The target is a PaaI family thioesterase from Parvularcula: MTSAVSPAEAEAFLRASFEGGKPPRVLEMERDRVVLRLDCGPGQLRPGGFVSGPTQMALADTAAYLAVFTRRGIEPMALTSNLSINFLRPCPSSWLEAEARVLKFGRSTVVTEVTMRGEASDKAVSHAVVTYAMPVG

The starting design is a 75-residue minibinder: SFSFEARFFAFLKNFNKNLGGKRRRLFKKKAKEFLKEVGNLKKFKSDEELLKALAKEAQKHPKEFLKMFQEFLKQ

The predicted pose of the binder on its target:
């Protein structure tokens, strides 16, 4: 199943839209599924070299945002209405990878599940459910 | 609700700021054309006024705004 937006188009949009720092790379983008990779340096890490909670939350939000694009095209008016995250394991890692899968693509809301992992293990370090709202009018 | 217009305005400011000069001028032209099309005939004294009006009218006319925005991205 194909995405309405390619990885290259999504990356270009993120570069134009990001304020400071480097946006994540889009590794995979298909209908209802997105995989992102973020390199983690000092700005993303806590003491001890652990990827911070705020970094994980931001990546989950971005992955869910791009998941909307897979059906709608670039949709800049989509806004996060809810983000619920569980931090399951410490993430000592120089990168963070997020896999987003759409759970429900509604007319005005999109609910997406995001699972994140780092380099230390195949096991998820966090899991989020993110709801995006879109104007319908 | 209250926060959509403010958050989208912030997005538009950053998006416009990050465009190169040529594309920034084109985006502003397209934004003015959209605003005129949906009935906003106000003359804007600054980029900030233009983008604020754009954020407000985009919420009211999301399909028309999206068509303009996606066409702009392809140019």
């Amino acid at each position: 199943m194909t995405s309405a937006v390619s990885p290259a188009e999504a990356e270009a949009f993120l570069r134009a839209s990001f304020e400071g720092g480097k946006p994540p790379r889009v590794l995979e983008m298909e209908r209802d599924r997105v995989v992102l990779r973020l390199d983690c340096g000092p700005g993303q890490l806590r003491p001890g070299g652990f990827v911070s909670g705020p970094t994980q939350m931001a990546l989950a939000d971005t992955a869910a945002y791009l998941a909307v694009f897979t059906r709608r095209g670039i949709e800049p008016m989509a806004l996060t209405s809810n983000l619920s995250i569980n931090f399951l394991r410490p993430c000592p890692s120089s990168w963070l990878e997020a896999e987003a899968r759409v759970l429900k693509f509604g007319r005005s809301t999109v609910v997406t599940e995001v699972t994140m992992r780092g380099e230390a293990s195949d096991k998820a370090v966090s899991h989020a459910v993110v709801t995006y709202a879109m104007p319908v009018g | 609700s209250f926060s959509f217009e403010a958050r989208f305005f912030a997005f538009l400011k950053n998006f416009n700021k990050n465009l190169g000069g040529k594309r920034r001028r084109l985006f502003k032209k397209k934004a003015k054309e959209f605003l005129k099309e949906v009935g906003n005939l106000k003359k804007f004294k600054s980029d900030e006024e233009l983008l604020k009006a754009l954020a407000k009218e985009a919420q009211k006319h999301p399909k028309e705004f999206l068509k303009m925005f996606q066409e702009f991205l392809k140019q």

Binder helices 1 and 4 face a site formed by the target helix around Phe13, the stretch from Arg72 to Thr80, and the loop around Pro135. All structures here are computed models, and every verdict on binding is a prediction drawn from them, not a measurement. Each design modifies the baseline, the best sequence so far.

Binder Phe4 rests on target Met77, Leu79 and Pro135, and binder Phe15 on target Ala16. Which way does predicted affinity move with F4Y and F15Y? Upward, and both enter the baseline. Tyr4 keeps only Leu79, while Tyr15 adds target Phe13. Binder Arg7 gains a hydrogen bond to the target's Thr80 backbone, and binder Ala58 meets Met77. This design alone cannot apportion the credit.

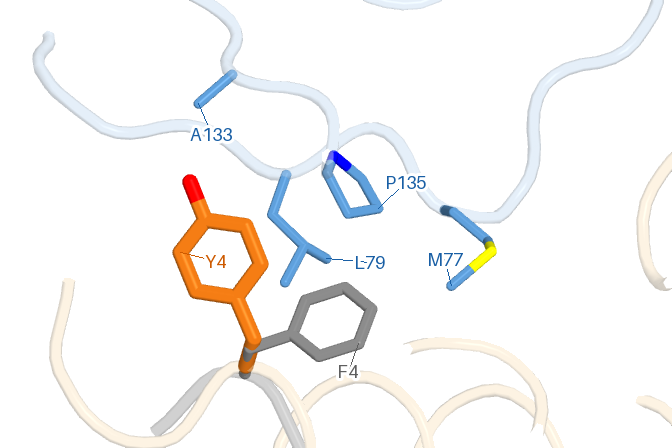
F4Y, with the old side chain gray, the new one orange, and target Met77, Leu79, Ala133 and Pro135 blue. In every panel, a dashed line is a polar contact in that particular model; the text goes by what most predictions agree on, which may be fewer bonds.

Binder Asn18 touches target Ala16 and hydrogen-bonds to its backbone. Could N18M boost binding? No, predicted binding falls sharply, and no reliable complex emerges. Methionine cannot replace that bond, which may matter in this baseline.

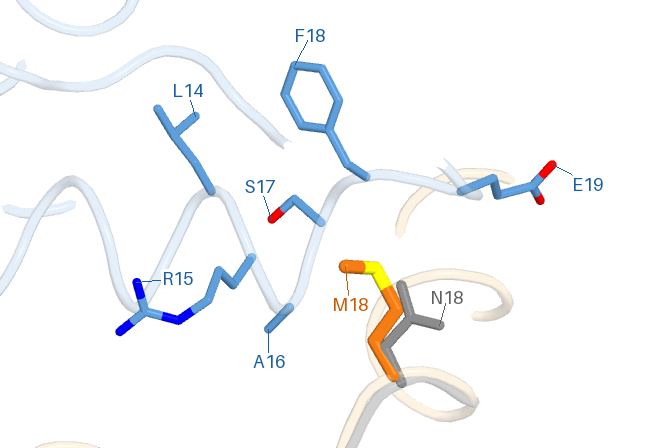
N18M, overlaid on the earlier pose, beside target Ala16 through Glu19.

Binder Tyr15 contacts target Phe13 and Ala16. Should we expect an improvement from reverting it with Y15F? No, expect a decline. The ring keeps Ala16 but trades Phe13 for target Ser17, suggesting that the hydroxyl helps position it.

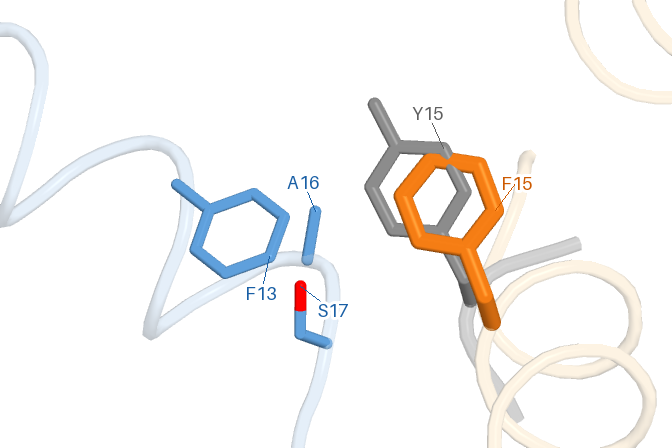
Y15F beside target Phe13, Ala16 and Ser17.

Binder Phe69 lies against target Phe13 and Pro76. Where does F69W take the predicted affinity? Steeply downward, with no dependable binding arrangement. The larger indole ring may not fit between these residues.

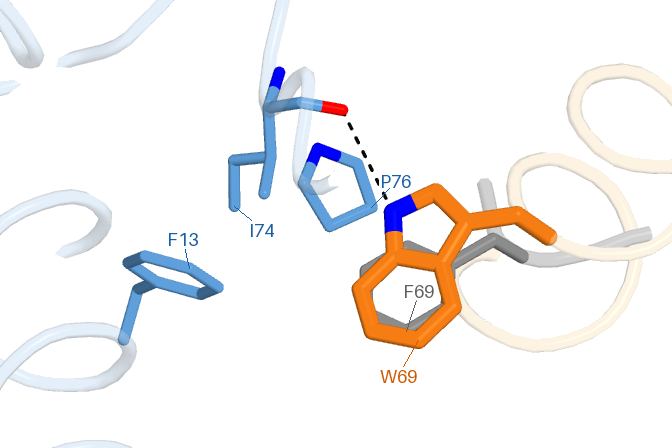
F69W beside target Phe13, Ile74 and Pro76.

Binder Asn14 hydrogen-bonds to the target's Ser17 backbone, and binder Leu73 touches target Ile74. Could N14H with L73Y strengthen binding? No, it is predicted to weaken greatly, leaving the binder's placement uncertain. Losing the asparagine's bond is a plausible cause, but either substitution could be responsible.

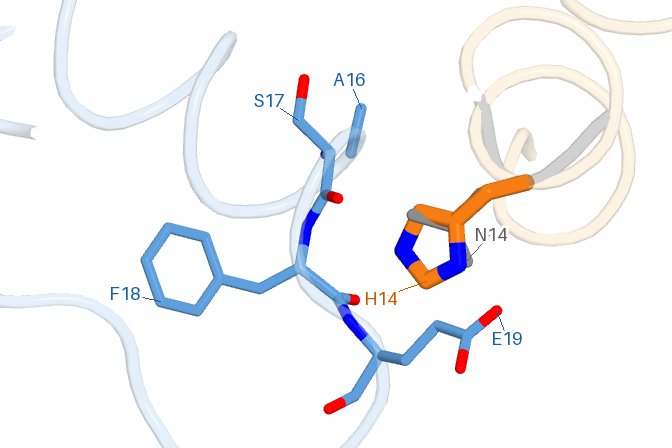
N14H, overlaid on the earlier pose, beside target Ala16 through Glu19.

Binder Phe11 sits against target Phe13 and Pro76. If we introduce F11D, should the binder improve? No, a decline is expected. Asp11 only grazes target Leu79, and binder Asn14 loses its bond to target Ser17. A short, charged side chain probably suits this nonpolar patch poorly.

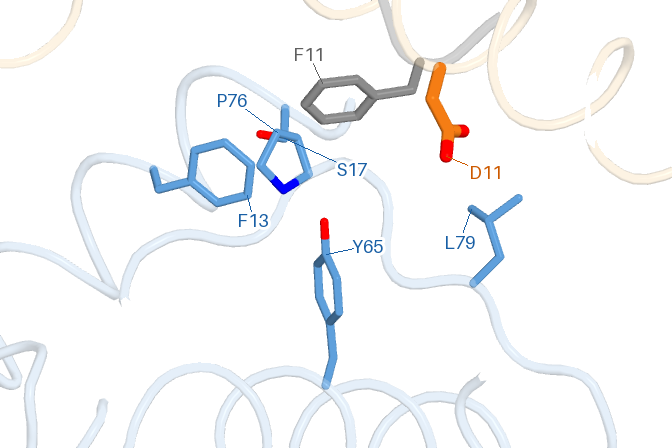
F11D beside target Phe13, Ser17, Pro76 and Leu79.

Binder Phe65 contacts target Met77, and binder Leu73 contacts target Ile74. Which way does modeled affinity go with F65Y and L73F? Downward. Yet Tyr65 adds target Pro76, and Phe73 adds target Glu9, Ala12 and Phe13. Binder Phe69 also reaches Ile74, and binder Gln70 bonds to the target's Arg72 backbone. These gains do not explain the decline, though burying the new hydroxyl might carry a cost.

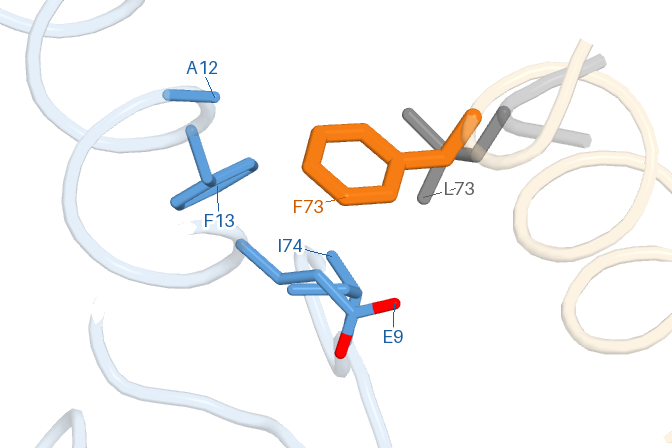
L73F beside target Glu9, Ala12, Phe13 and Ile74.

Binder Gln59 just brushes target Met77. Could Q59S boost binding? No, predicted binding stays about level, so the baseline keeps glutamine. Serine makes similarly faint contact, as suits a peripheral position, while target Gly137 exchanges binder Pro62 for Lys63.

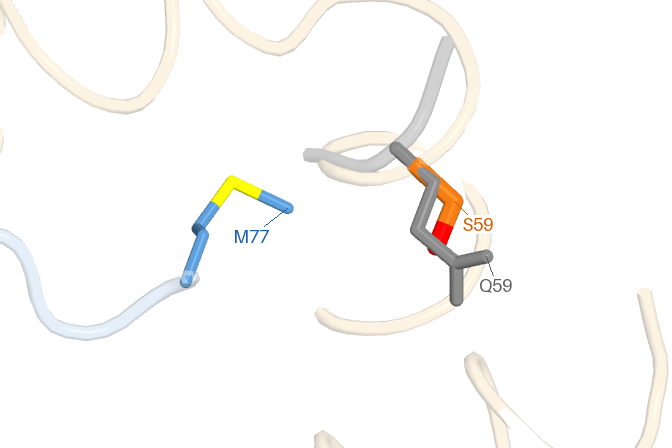
Q59S beside target Met77.

Return to binder Asn14 and its bond to the target's Ser17 backbone. Should we expect N14F to help? No, expect a large decline, with no convincing docked structure. A phenyl ring adds bulk and cannot make that bond, so the small amide seems to matter.

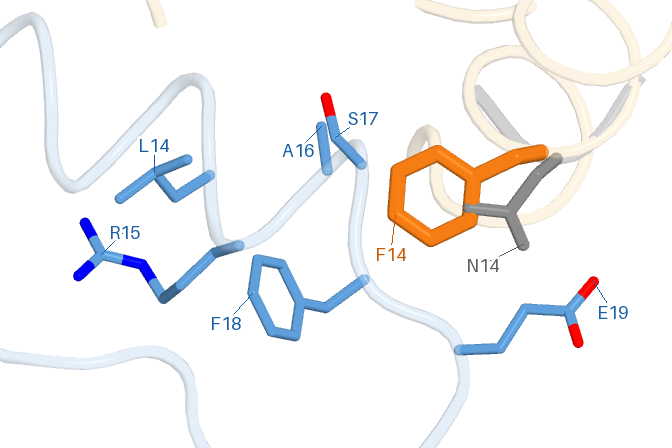
N14F, overlaid on the earlier pose, beside target Ala16 through Glu19.

Binder Leu73 still leans only on target Ile74. How does predicted affinity respond to L73W? It rises strongly, and Trp73 joins the baseline. The indole spans target Glu9, Ala12, Phe13 and Ile74 and hydrogen-bonds to Glu9. Binder Phe69 and Gln70 again gain target Ile74 and Arg72, while binder Tyr15 loses Phe13. Tryptophan probably suits this spot by combining a broad face with an NH donor, which phenylalanine lacks.

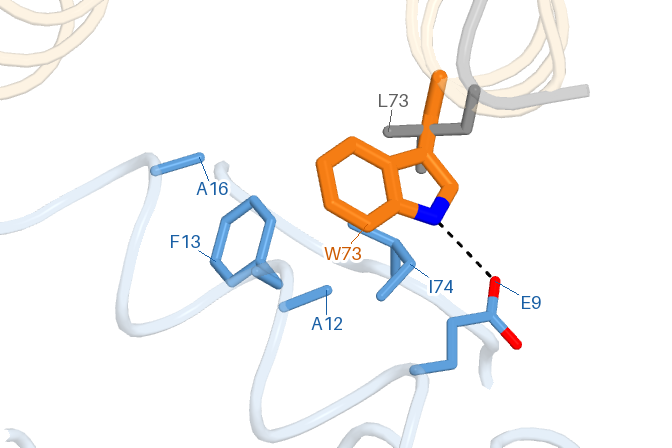
L73W beside target Glu9, Ala12, Phe13, Ala16 and Ile74.

Binder Phe11 now contacts target Phe13, Ser17 and Pro76, while binder Gln59 skims target Met77 and Pro135. Could F11M with Q59Y tighten binding? No, the prediction is much weaker, without a trustworthy complex. Losing the ring at 11 may hurt, although added bulk at 59 could too.

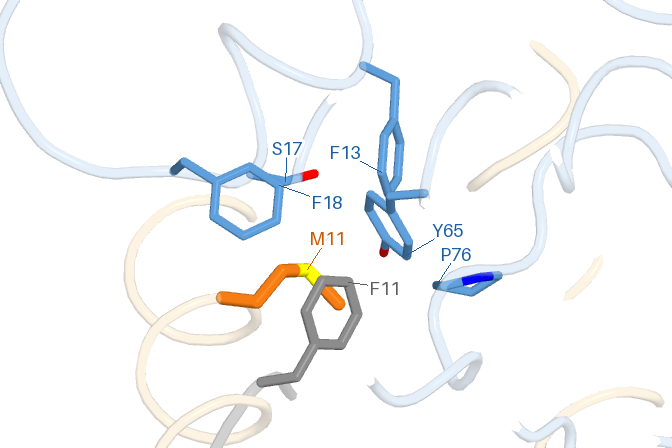
F11M beside target Phe13, Ser17 and Pro76.

Binder Asn18 now only grazes target residues 16 to 19, while binder Phe69 presses on target Phe13, Ile74 and Pro76. Should N18R with F69N improve things? No, expect a severe decline and no settled placement. Putting a polar amide in a hydrophobic cluster is a likely cause, but arginine's share is unknown.

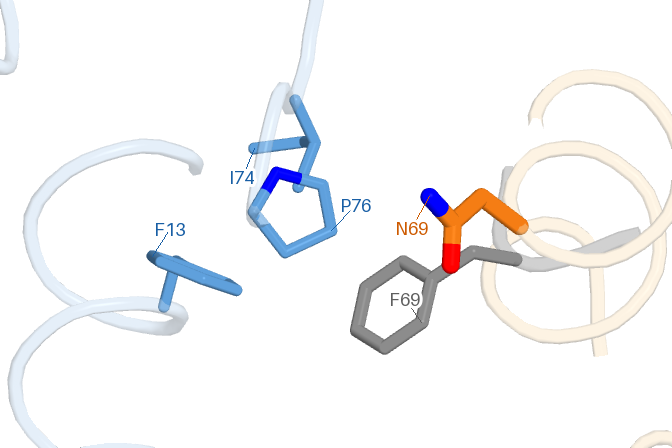
F69N, overlaid on the earlier pose, beside target Phe13, Ile74 and Pro76.

Binder Pro62 nestles against target Pro135, Val136 and Gly137. Which direction does computed affinity take with P62Y? Far downward. Tyr62 hydrogen-bonds to target Arg72 and Glu75 and touches target Met77 and Pro135, but leaves Val136 and Gly137. The new bonds apparently cannot make up for proline's compact fit or backbone rigidity.

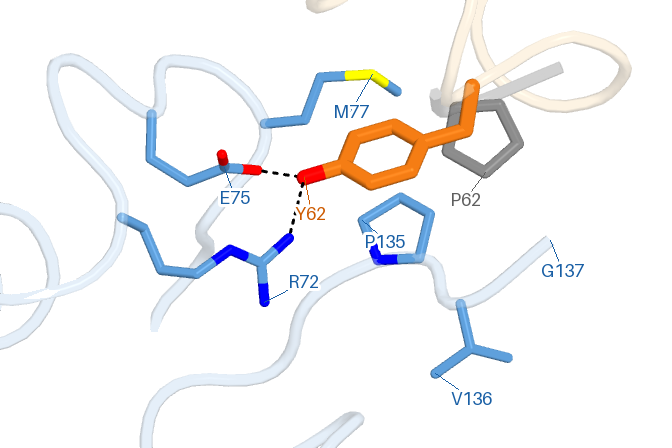
P62Y beside target Arg72, Glu75, Met77 and Pro135 through Gly137.

Binder Phe8 covers target Pro76 and Met77, and binder Pro62 meets the target's Pro135 loop. Could F8E with P62E boost binding? No, predicted binding drops heavily, and the modeled complex is unreliable. Both put charge against largely nonpolar surfaces, so either may be costly.

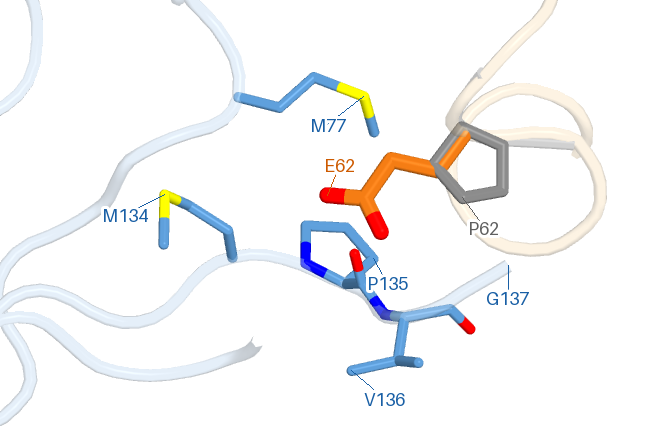
P62E, overlaid on the earlier pose, beside target Met77 and Met134 through Gly137.

Binder Asn18 remains loosely beside target residues 16 to 19. If we introduce N18M on this baseline, should the binder improve? Yes, improvement is expected, and Met18 is kept. It lies along target Ala16, Ser17, Phe18 and Glu19. Earlier, this substitution removed a hydrogen bond. With Trp73 present that bond is already absent, so methionine probably adds packing at little cost.

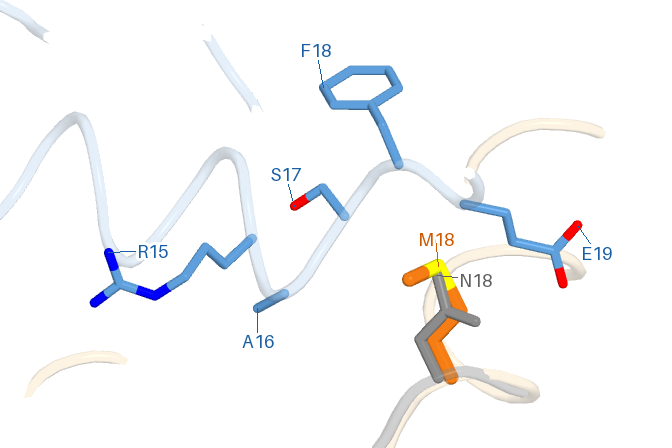
N18M beside target Arg15 through Glu19.

Binder Tyr4 now touches target Met77, Leu79 and Pro135 and hydrogen-bonds to the Met77 backbone, while binder Lys74 has no steady target partner. Where do Y4F and K74H send predicted affinity? Sharply downward. Phe4 keeps the packing but loses the bond, and His74 bonds to target Glu9. Binder Tyr15 and Met18 lose target Ser17, and binder Pro62 loses target Val136. Both substitutions may contribute.

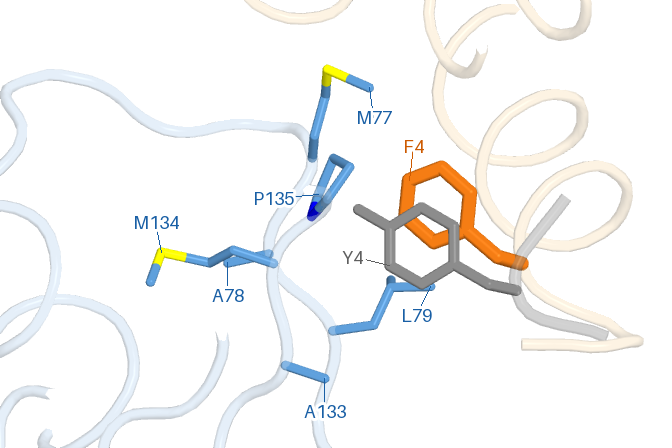
Y4F beside target Met77, Leu79 and Pro135.

Could K74H alone, replacing that unengaged binder lysine, strengthen binding? No, predicted binding weakens. His74 again bonds to target Glu9, but binder Met18 loses target Ala16. Histidine may compete with binder Trp73 for Glu9. The milder decline suggests that Y4F added to the previous loss.

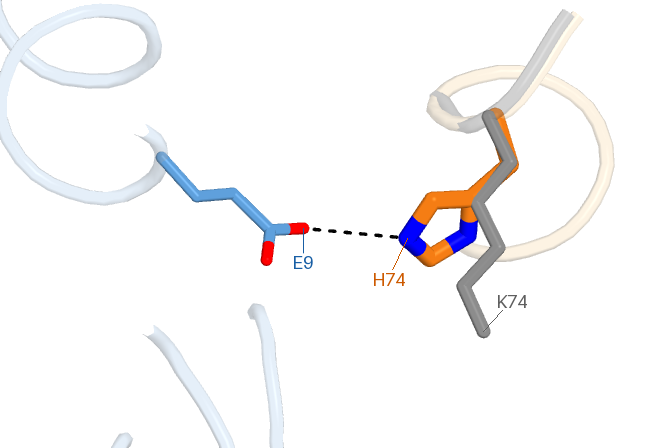
K74H beside target Glu9.

Binder Tyr4 holds the target's Met77 region, and binder Met18 covers target residues 16 to 19. Should we expect a gain from Y4L with M18F? No, expect a large loss. Leu4 touches only target Leu79, and binder positions 14, 15 and 18 all lose target Ser17. Shorter reach at 4 and a stiffer side chain at 18 could both contribute.

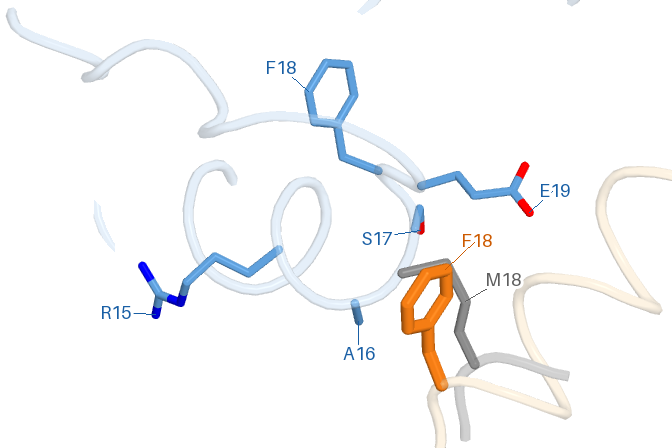
M18F beside target Arg15 through Glu19.

Binder Leu66 rests on target Glu75, and binder Tyr4 bonds to the target's Met77 backbone. Which way does predicted affinity move with Y4F and L66N? Far downward, with no well-defined complex. The missing hydroxyl is again a suspect, alongside the loss of leucine's packing.

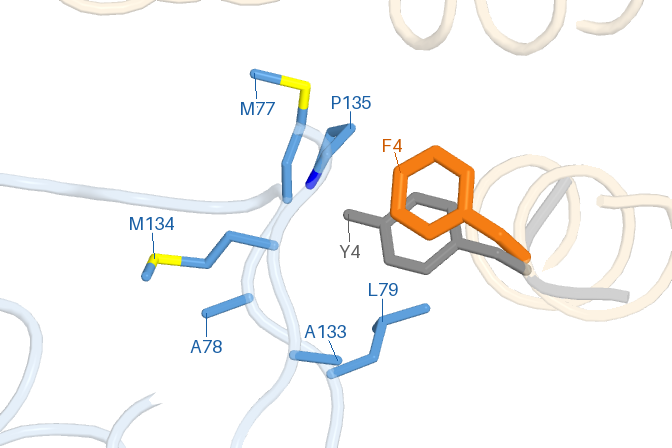
Y4F, overlaid on the earlier pose, beside target Met77, Leu79 and Pro135.

The best design carries F4Y, F15Y, N18M and L73W. Its interface is modeled with confidence, and it is predicted to bind far better than the start: SFSYEARFFAFLKNYNKMLGGKRRRLFKKKAKEFLKEVGNLKKFKSDEELLKALAKEAQKHPKEFLKMFQEFWKQ

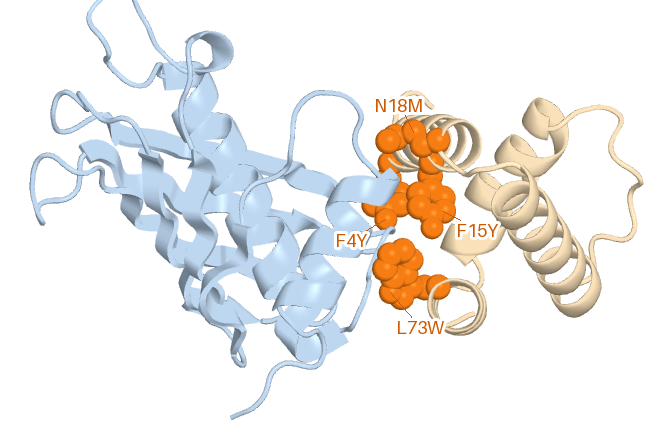
The final complex, with the target pale blue, the binder pale orange and the substituted side chains as orange spheres.

For this target, the predictions favor a hydrophobic center, with binder Phe8, Phe11, Phe65 and Phe69 covering target Phe13, Ile74, Pro76 and Met77. Around it they favor rings that both pack and donate a hydrogen bond: Tyr4 to the target's Met77 backbone and Trp73 to target Glu9. Binder Arg7, Asn14 and Gln70 supply further bonds to the target backbone, and compact Pro62 fits the target's Pro135 loop. Near target Ala16 and Ser17, tyrosine is preferred at binder position 15 and flexible methionine at 18, the latter only with Trp73 in place.

The predictions argue against charge in the hydrophobic center, larger rings at binder positions 14, 62 or 69, and histidine at 74. Extra contacts alone do not ensure a gain, and a substitution that fails on one baseline can be worth revisiting once its surroundings change.